The target is an HTH hxlR-type domain-containing protein.

Target sequence: MSTEPIPISRLDGSHERTQRLLIEVADVLGHKWHPVILTQLLNGEPHTFSELGAAIDDVSNKMLSDSLSTLESEGLVDREVVSEKPVRVRYTLTRRGRELESVLDPMLRWGREHLAGDVVDRPREPAGPRLPGRPGGEEVADE

Starting minibinder: SILAFLASPEGRYDFGVFFFAAVLKAEDPDSPAVQDFVKAVEEAKSLEDMRKAFDTFLDNWEKDHGEDSSKLYKELMDKFLNN

Co-folded model of the target and the binder:
């Protein structure tokens, strides 16, 4: 993975602060799993490793572990050991991590409209009758 | 699922564009190129709209601030997408 920094000589002096901020955030939010993990932690209580793994489709334990370690080192995620036999840890956002909500939340609203086939911001009639699930389809979890 | 979209290459690009707009709005709000960019991102309804918004921003920024500064923003977006 390329992490080569942009040399300071390339920064535009009149906009250097903006450009440095963009670099710093791209190092965090441009990674495949980082925005996903941060989003999950914004929406709920502290999560264990297993809970995060279950909530995020297709992330391997290795990728999740590496991502959490990086987010912790960046000061965005707190890791708390809650037991040692067996070792269990809990992850939460730091104050700095929660500040990313102002960026993540609007983008997530946009994505929900795009992915759900959302009928943009116009009023519309309810869709027709719900299509039934396929025979042998998914199980519905009870309480 | 929204999490799956955010993890996809398409979602990361859109996230990058949205993030650029948010930072530029906060840090350089008086620039006409930034104002137009922010409006285009807020009105975008598709991935194509997002890509067009960023490309237009780069063109407008280049006219106002020169090719070197515009190339730097393009390179920053590229690092964002490839990180």
């Amino acid at each position: 993975m390329s992490t080569e920094p942009i040399p300071i000589s390339r920064l535009d002096g009149s906009h250097e602060r903006t450009q440095r901020l963009l670099i710093e955030v791209a190092d965090v939010l441009g990674h495949k799993w980082h925005p996903v993990i941060l989003t999950q932690l914004l929406n709920g209580e502290p999560h264990t490793f297993s809970e995060l793994g279950a909530a995020i489709d297709d992330v391997s334990n290795k990728m999740l572990s590496d991502s959490l370690s990086t987010l912790e080192s960046e000061g965005l995620v707190d890791r708390e050991v809650v037991s040692e036999k067996p070792v269990r840890v809990r992850y939460t956002l730091t104050r700095r991590g929660r500040e990313l909500e102002s960026v993540l939340d609007p983008m997530l609203r946009w994505g929900r409209e795009h992915l759900a086939g959302d009928v943009v911001d116009r009023p519309r009639e309810p869709a027709g009758p719900r299509l039934p699930g396929r025979p042998g389809g998914e199980e519905v979890a009870d309480e | 699922s929204i999490l799956a979209f955010l993890a996809s290459p398409e979602g990361r690009y859109d996230f990058g564009v949205f993030f650029f707009a948010a930072v530029l709005k906060a840090e350089d709000p008086d620039s006409p190129a930034v104002q137009d960019f922010v409006k285009a991102v807020e009105e975008a309804k598709s991935l194509e709209d997002m890509r067009k918004a960023f490309d237009t921003f780069l063109d407008n920024w280049e006219k106002d601030h020169g090719e070197d500064s515009s190339k730097l923003y393009k390179e920053l977006m590229d690092k964002f997408l490839n990180n």

All structures and changes in binding described here are computed predictions, not experimental observations.

In the first round, the I2S/D28F mutant is predicted to bind less avidly than the starting design. Binder I2 rests against target L108, G111 and R112, while binder D28 hydrogen-bonds to target H15. The mutant has no reliable pose, but serine offers less hydrophobic surface and phenylalanine cannot make the side-chain hydrogen bond, so either could be responsible.

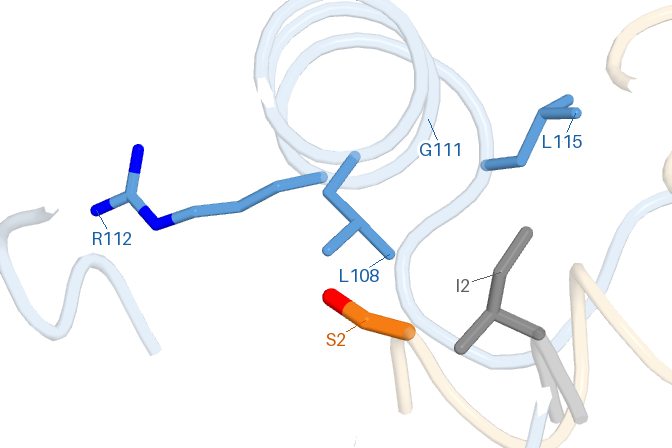
I2S beside target L108, G111, R112 and L115, with the old side chain gray, the new one orange and target residues blue. Here and below, any dashes link polar atoms that lie close in one sampled model; a bond that most other predictions lack is treated as absent in the text.

Carrying R12Y and W61L, the binder is expected to attach less firmly. In the running best, R12 of helix 2 lies against target K32, and W61 of helix 4 against target H15. Losing a flexible side chain or a broad ring could each spoil the fit, although the new contacts are uncertain.

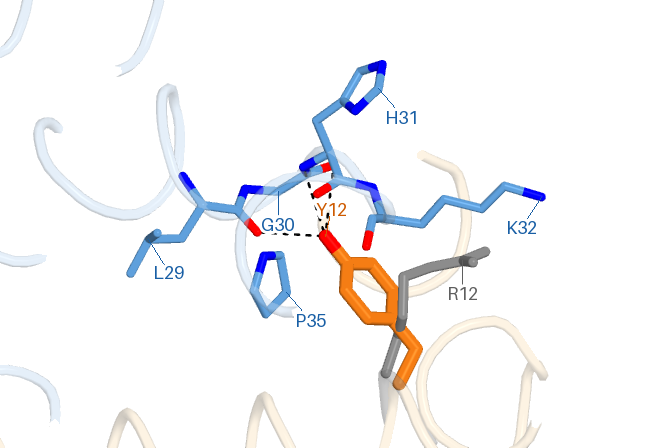
R12Y near target L29, H31, K32 and P35.

In the next round, L76D with K79F seems to hurt predicted binding badly. On binder helix 5, L76 sits among target I6, L22 and I23, whereas K79 only grazes the target's N-terminal segment. Placing a carboxylate in that hydrophobic patch is the likelier cause, but the mutations are not separated and the mutant cannot be placed with confidence.

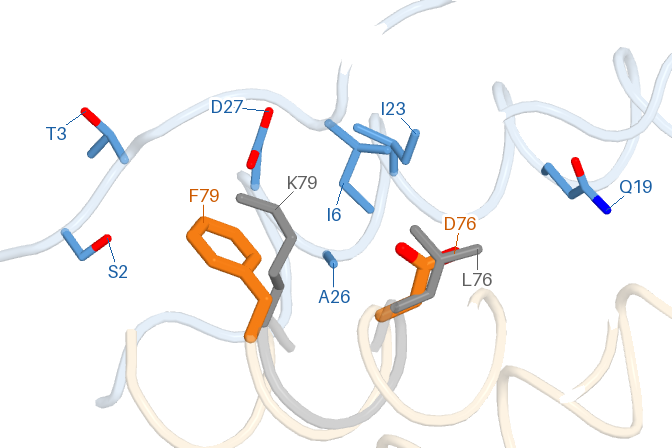
L76D and K79F laid onto the earlier design's pose, near target I6, Q19, I23 and D27.

The net prediction for F5R with L47V is essentially unaffected binding, and neither mutation is kept. Binder F5 contacts target W110, G111 and L115, of which arginine retains L115, perhaps through its long aliphatic stem. Binder position 47 trades a faint contact with target W110 for one with L115, and binder F18 leaves target P106.

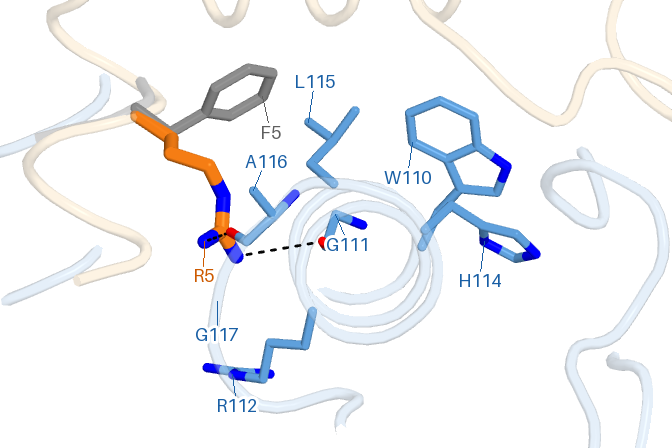
F5R beside target W110, G111 and L115.

In terms of predicted binding, V23H makes the binder far inferior to the running best. Binder V23, on helix 2, fits against target L21 and L22. No dependable pose emerges for histidine, but its larger, polar ring presumably suits this pair of leucines poorly.

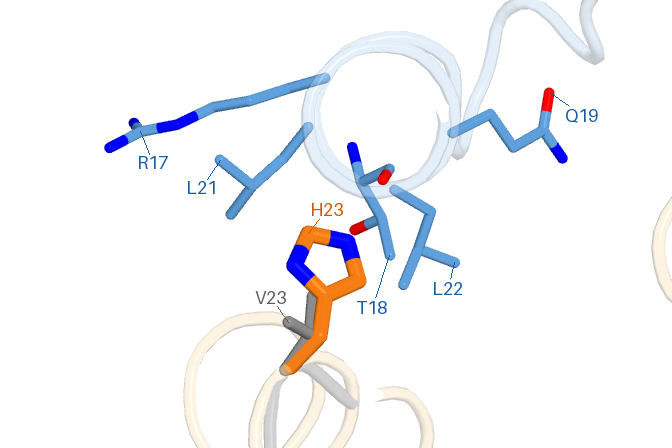
V23H laid onto the earlier design's pose, near target T18, L21 and L22.

The computed consequence of F15Y with F80D is greatly weakened binding. Binder F15 nestles among target L29, P35, L104 and M107, and binder F80 covers target A26, L29 and G30. Both mutations bring polar groups to nonpolar surfaces, where shedding water is probably costly. Their shares of the loss, and the mutant's contacts, remain unknown.

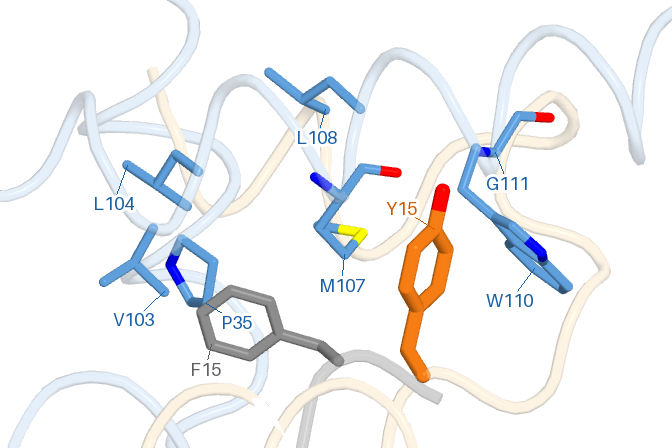
F15Y laid onto the earlier design's pose, near target P35, L104 and M107.

The I2L mutant is predicted to bind about as well as the running best and is not adopted. On helix 1, leucine keeps isoleucine's contacts with target L108 and R112 but loses G111, while binder N83 gains a backbone hydrogen bond to target K32. Either hydrophobic isomer appears adequate here.

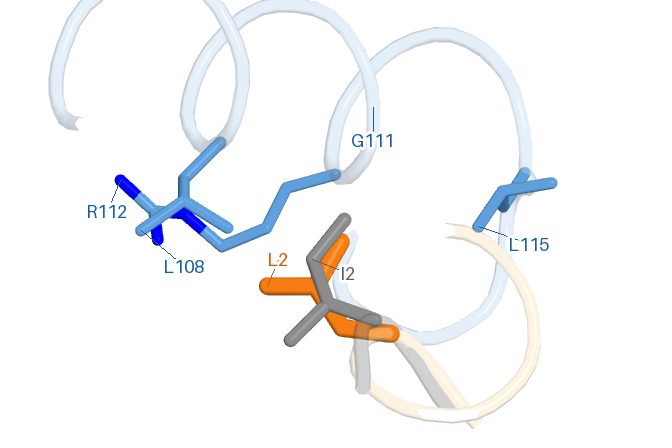
I2L beside target L108, G111, R112 and L115.

With S1L and A44D, the binder is expected to attach less firmly. Binder S1 merely brushes target L115, whereas the backbone of binder A44, in a loop, hydrogen-bonds to target W110. A charged side chain might unsettle that loop, but without a trustworthy pose neither mutation can be singled out.

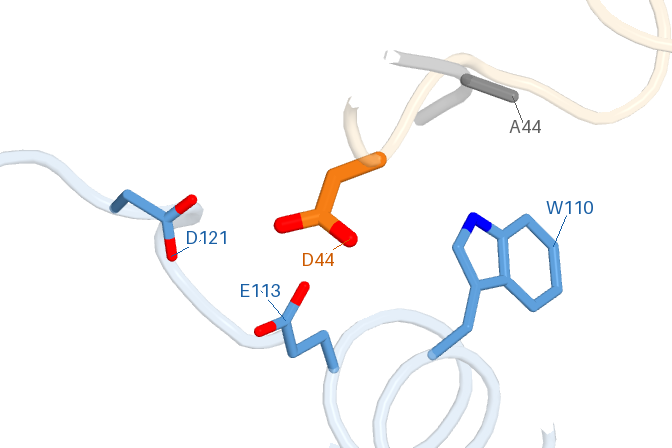
A44D laid onto the earlier design's pose, near target W110, E113 and D121.

The pairing of F18Y and W61Y seems to hurt modelled binding severely. Binder F18 lies on target P106 and M107, and binder W61 on target H15. Both positions stay aromatic, although one gains a hydroxyl and the other loses its indole. The mutant's placement is too uncertain to show which change matters.

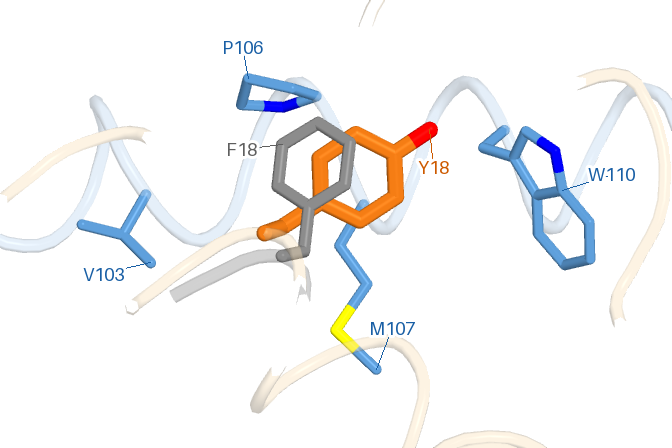
F18Y beside target V103, P106, M107 and W110.

For F19L with E43Y, the prediction is improved binding, and this variant becomes the running best. Binder F19 contacts target L22, V25, L29 and V103, while leucine keeps V25 and L29. Binder R12 gains a hydrogen bond to the backbone of target G30, and binder L24 reaches target T18. The smaller side chain may let helix 2 settle better. Binder position 43 has no lasting contact before or after, though an indirect contribution is possible.

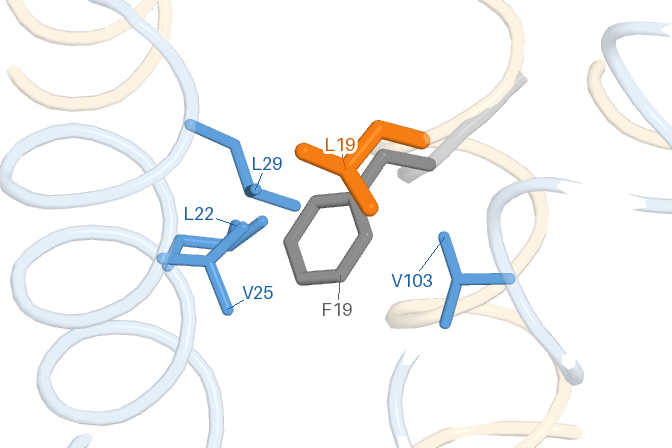
F19L among target L22, V25, L29 and V103.

Judged by predicted binding, F5G leaves the binder inferior to the running best. Binder F5 now rests on target G111 and L115, and glycine maintains neither contact. Since arginine is tolerated here, the position probably needs a substantial side chain more than a ring. Glycine may also loosen helix 1.

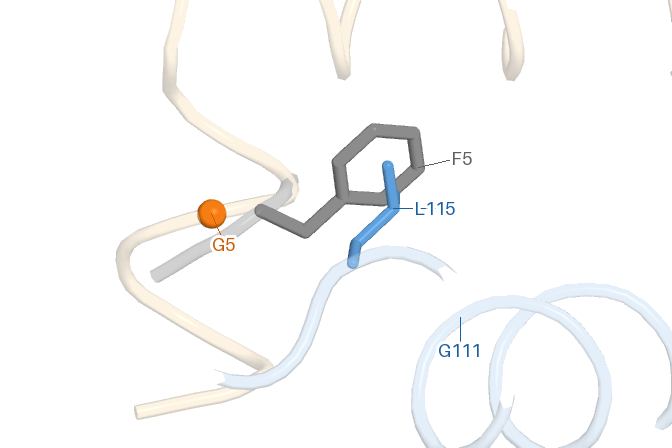
F5G beside target G111 and L115.

The modelled consequence of F18Y with S31D is strengthened binding, and both are carried forward. Binder Y18 keeps phenylalanine's contacts with target P106 and M107, adds V103, P129, L131 and P132, and hydrogen-bonds to the V103 backbone. Binder position 31, previously free, skims target H15, while binder L24 leaves target T18. The hydrogen bond is a plausible but unisolated cause. The earlier loss with F18Y may therefore reflect W61Y or the different background.

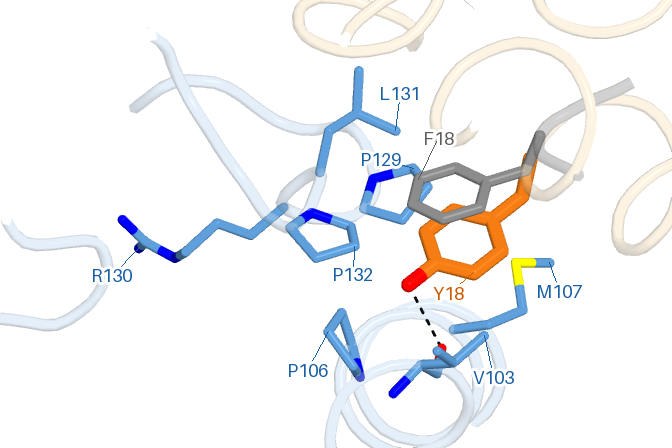
F18Y among target V103, P106, M107, P129, L131 and P132.

The S46F mutant is predicted to bind far less avidly than the running best. Binder S46 lies in the loop before helix 4 and hardly meets target W110, and the mutant has no credible pose. The contacts do not explain so large a loss, though the loop may need a small or helix-capping residue.

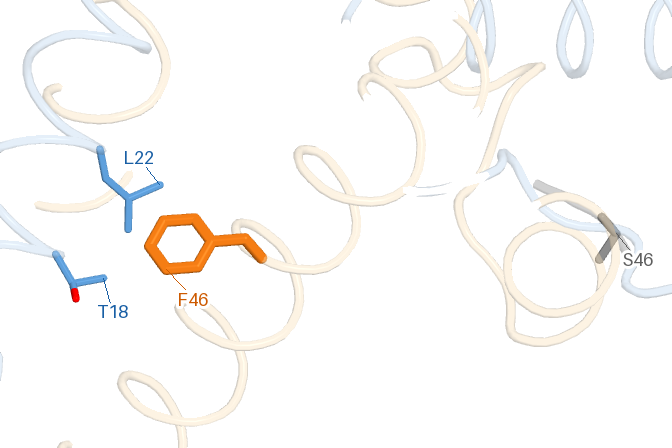
S46F laid onto the earlier design's pose, with target T18 and L22.

Carrying L3Y and K45T, the binder is expected to hold the target less firmly. Binder Y3 retains leucine's contacts with target V36 and T39 and adds Q40, while binder position 45 remains marginal. Elsewhere, binder L6 loses target T39, but other contacts form, including a hydrogen bond from binder D28 to target T18. These changes offer no clear reason for the decline.

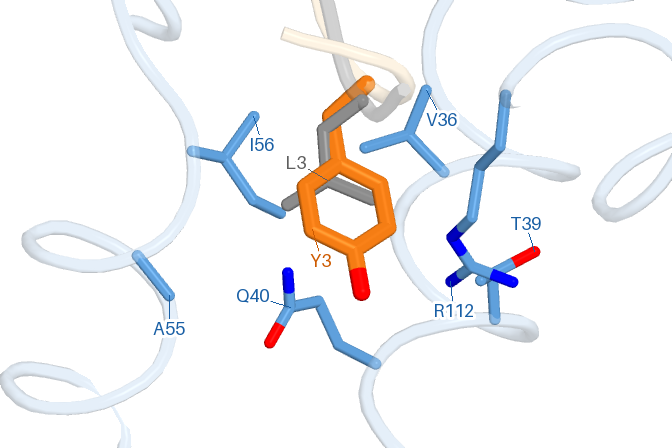
L3Y beside target V36, T39 and Q40.

Together, F20Y and E42D seem to hurt predicted binding greatly. Binder position 20 still meets target L22, but now carries a hydroxyl near that nonpolar side chain. Binder E42 has a backbone hydrogen bond to target G128 and touches L131, and aspartate keeps neither. Binder Y18 also loses target P129. The added polarity or the looser hold on the target's tail could be responsible.

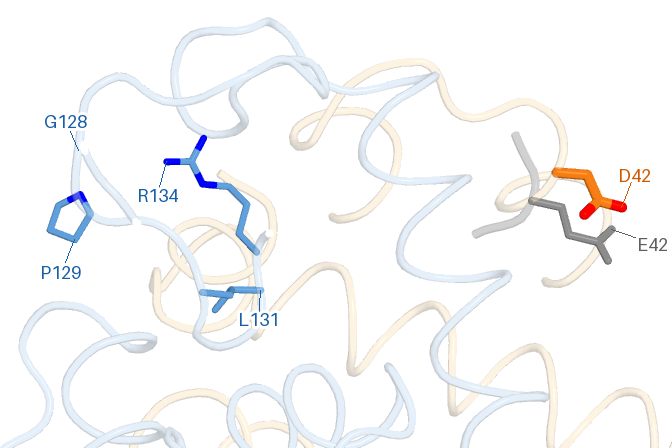
E42D near target G128, P129, L131 and R134.

For D14V, the net prediction is improved binding, and the mutation joins the running best. Binder D14 lies against target W110, whereas valine contacts both W110 and M107. Binder L6 also gains target M107, binder Y18 gains target W110, and binder I2 exchanges target G111, R112 and L115 for V120. This lone mutation probably helps by replacing a charge with a nonpolar group beside tryptophan and methionine.

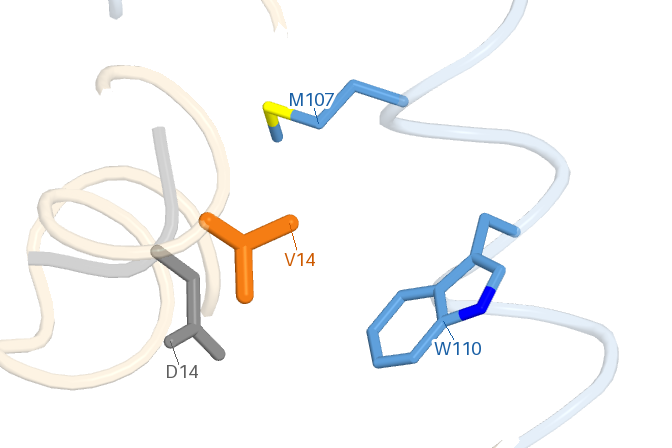
D14V beside target M107 and W110.

In terms of computed binding, A44Y with Y73S makes the binder far inferior to the running best. Binder position 44 trades its backbone hydrogen bond to target W110 for contact with L131. Binder Y73 covers target Q19 and L22, but serine scarcely reaches Q19. The pose shifts and binder V14 loses target M107, plausibly because of either mutation.

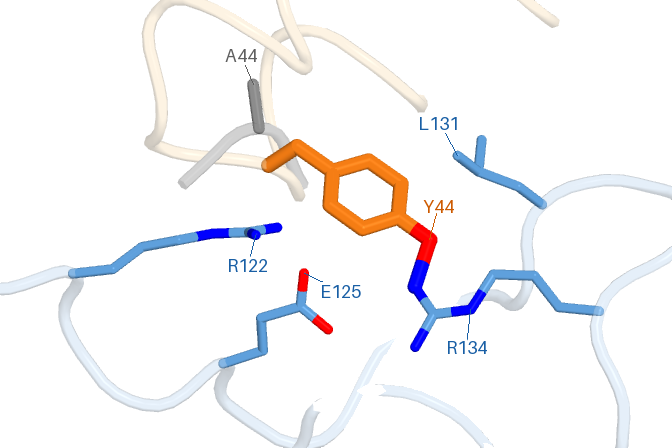
A44Y near target R122, E125, L131 and R134, with the old binder laid onto the new pose.

The predicted consequence of S1Q with Y73S is much weaker binding. Binder position 1 loses its faint contacts with target D118 through D121, and binder S73 holds neither target Q19 nor L22. Binder L6 also leaves target T39 and L108. Y73S is common to two large losses, which implicates the missing ring, although it is never tested alone.

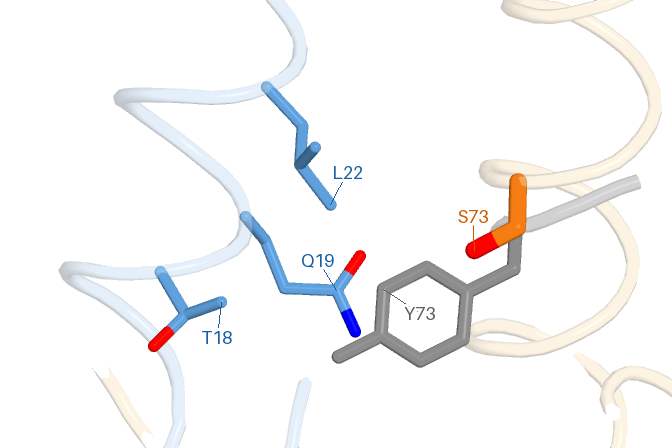
Y73S beside target T18, Q19 and L22.

The S1D mutant is expected to bind less avidly than the running best. Binder S1 lies at the edge of the target's acidic D118 to D121 stretch, and aspartate ends up near target D57. Repulsion may contribute, although it cannot explain the losses with the uncharged S1L and S1Q, each of which comes with another mutation.

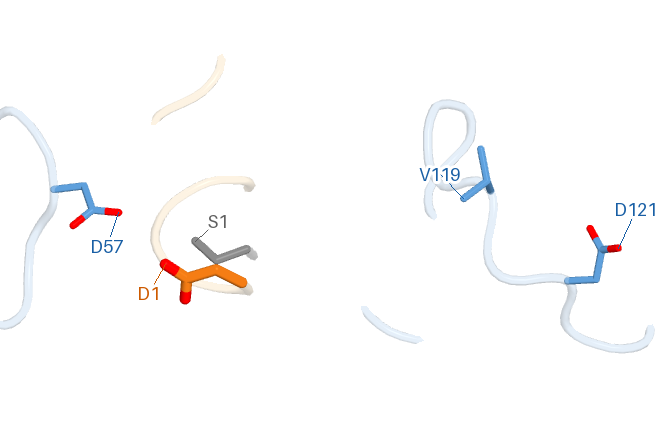
S1D near target D57, V119 and D121.

The best design overall carries D14V, F18Y, F19L, S31D and E43Y. It is predicted to bind far better than the start, with a confidently modelled interface.

Final sequence: SILAFLASPEGRYVFGVYLFAAVLKAEDPDDPAVQDFVKAVEYAKSLEDMRKAFDTFLDNWEKDHGEDSSKLYKELMDKFLNN

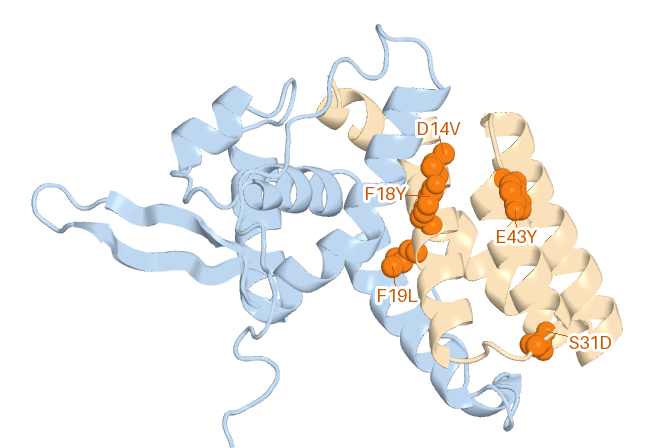
The whole final complex, with the target pale blue, the binder pale orange and side chains that differ from the start as orange spheres.

The predictions favor a binder with a largely hydrophobic face on helix 2. Its V14, F15, Y18 and L19 cover target V25, L29, P35 and the helical surface from V103 to W110, while its F20 and V23 meet the patch around target L22. Small nonpolar side chains suit binder positions 14 and 23. Paired mutations point to phenylalanine at 15 and 20, leucine at 19 and tyrosine at 18, although the tyrosine's hydrogen bond is absent from the final model.

Around this core, the favored binder keeps L76 and F80 against the target surface from L22 to G30, Y73 over target Q19 and L22, and W61 against target H15. It has an aliphatic residue at position 2 and a sizeable side chain at 5, and it retains the small loop residues A44 and S46. The predictions disfavor polar or charged groups on the hydrophobic patches, bulk in that loop, truncation of binder F5 or Y73, and an acidic residue at the binder's N terminus.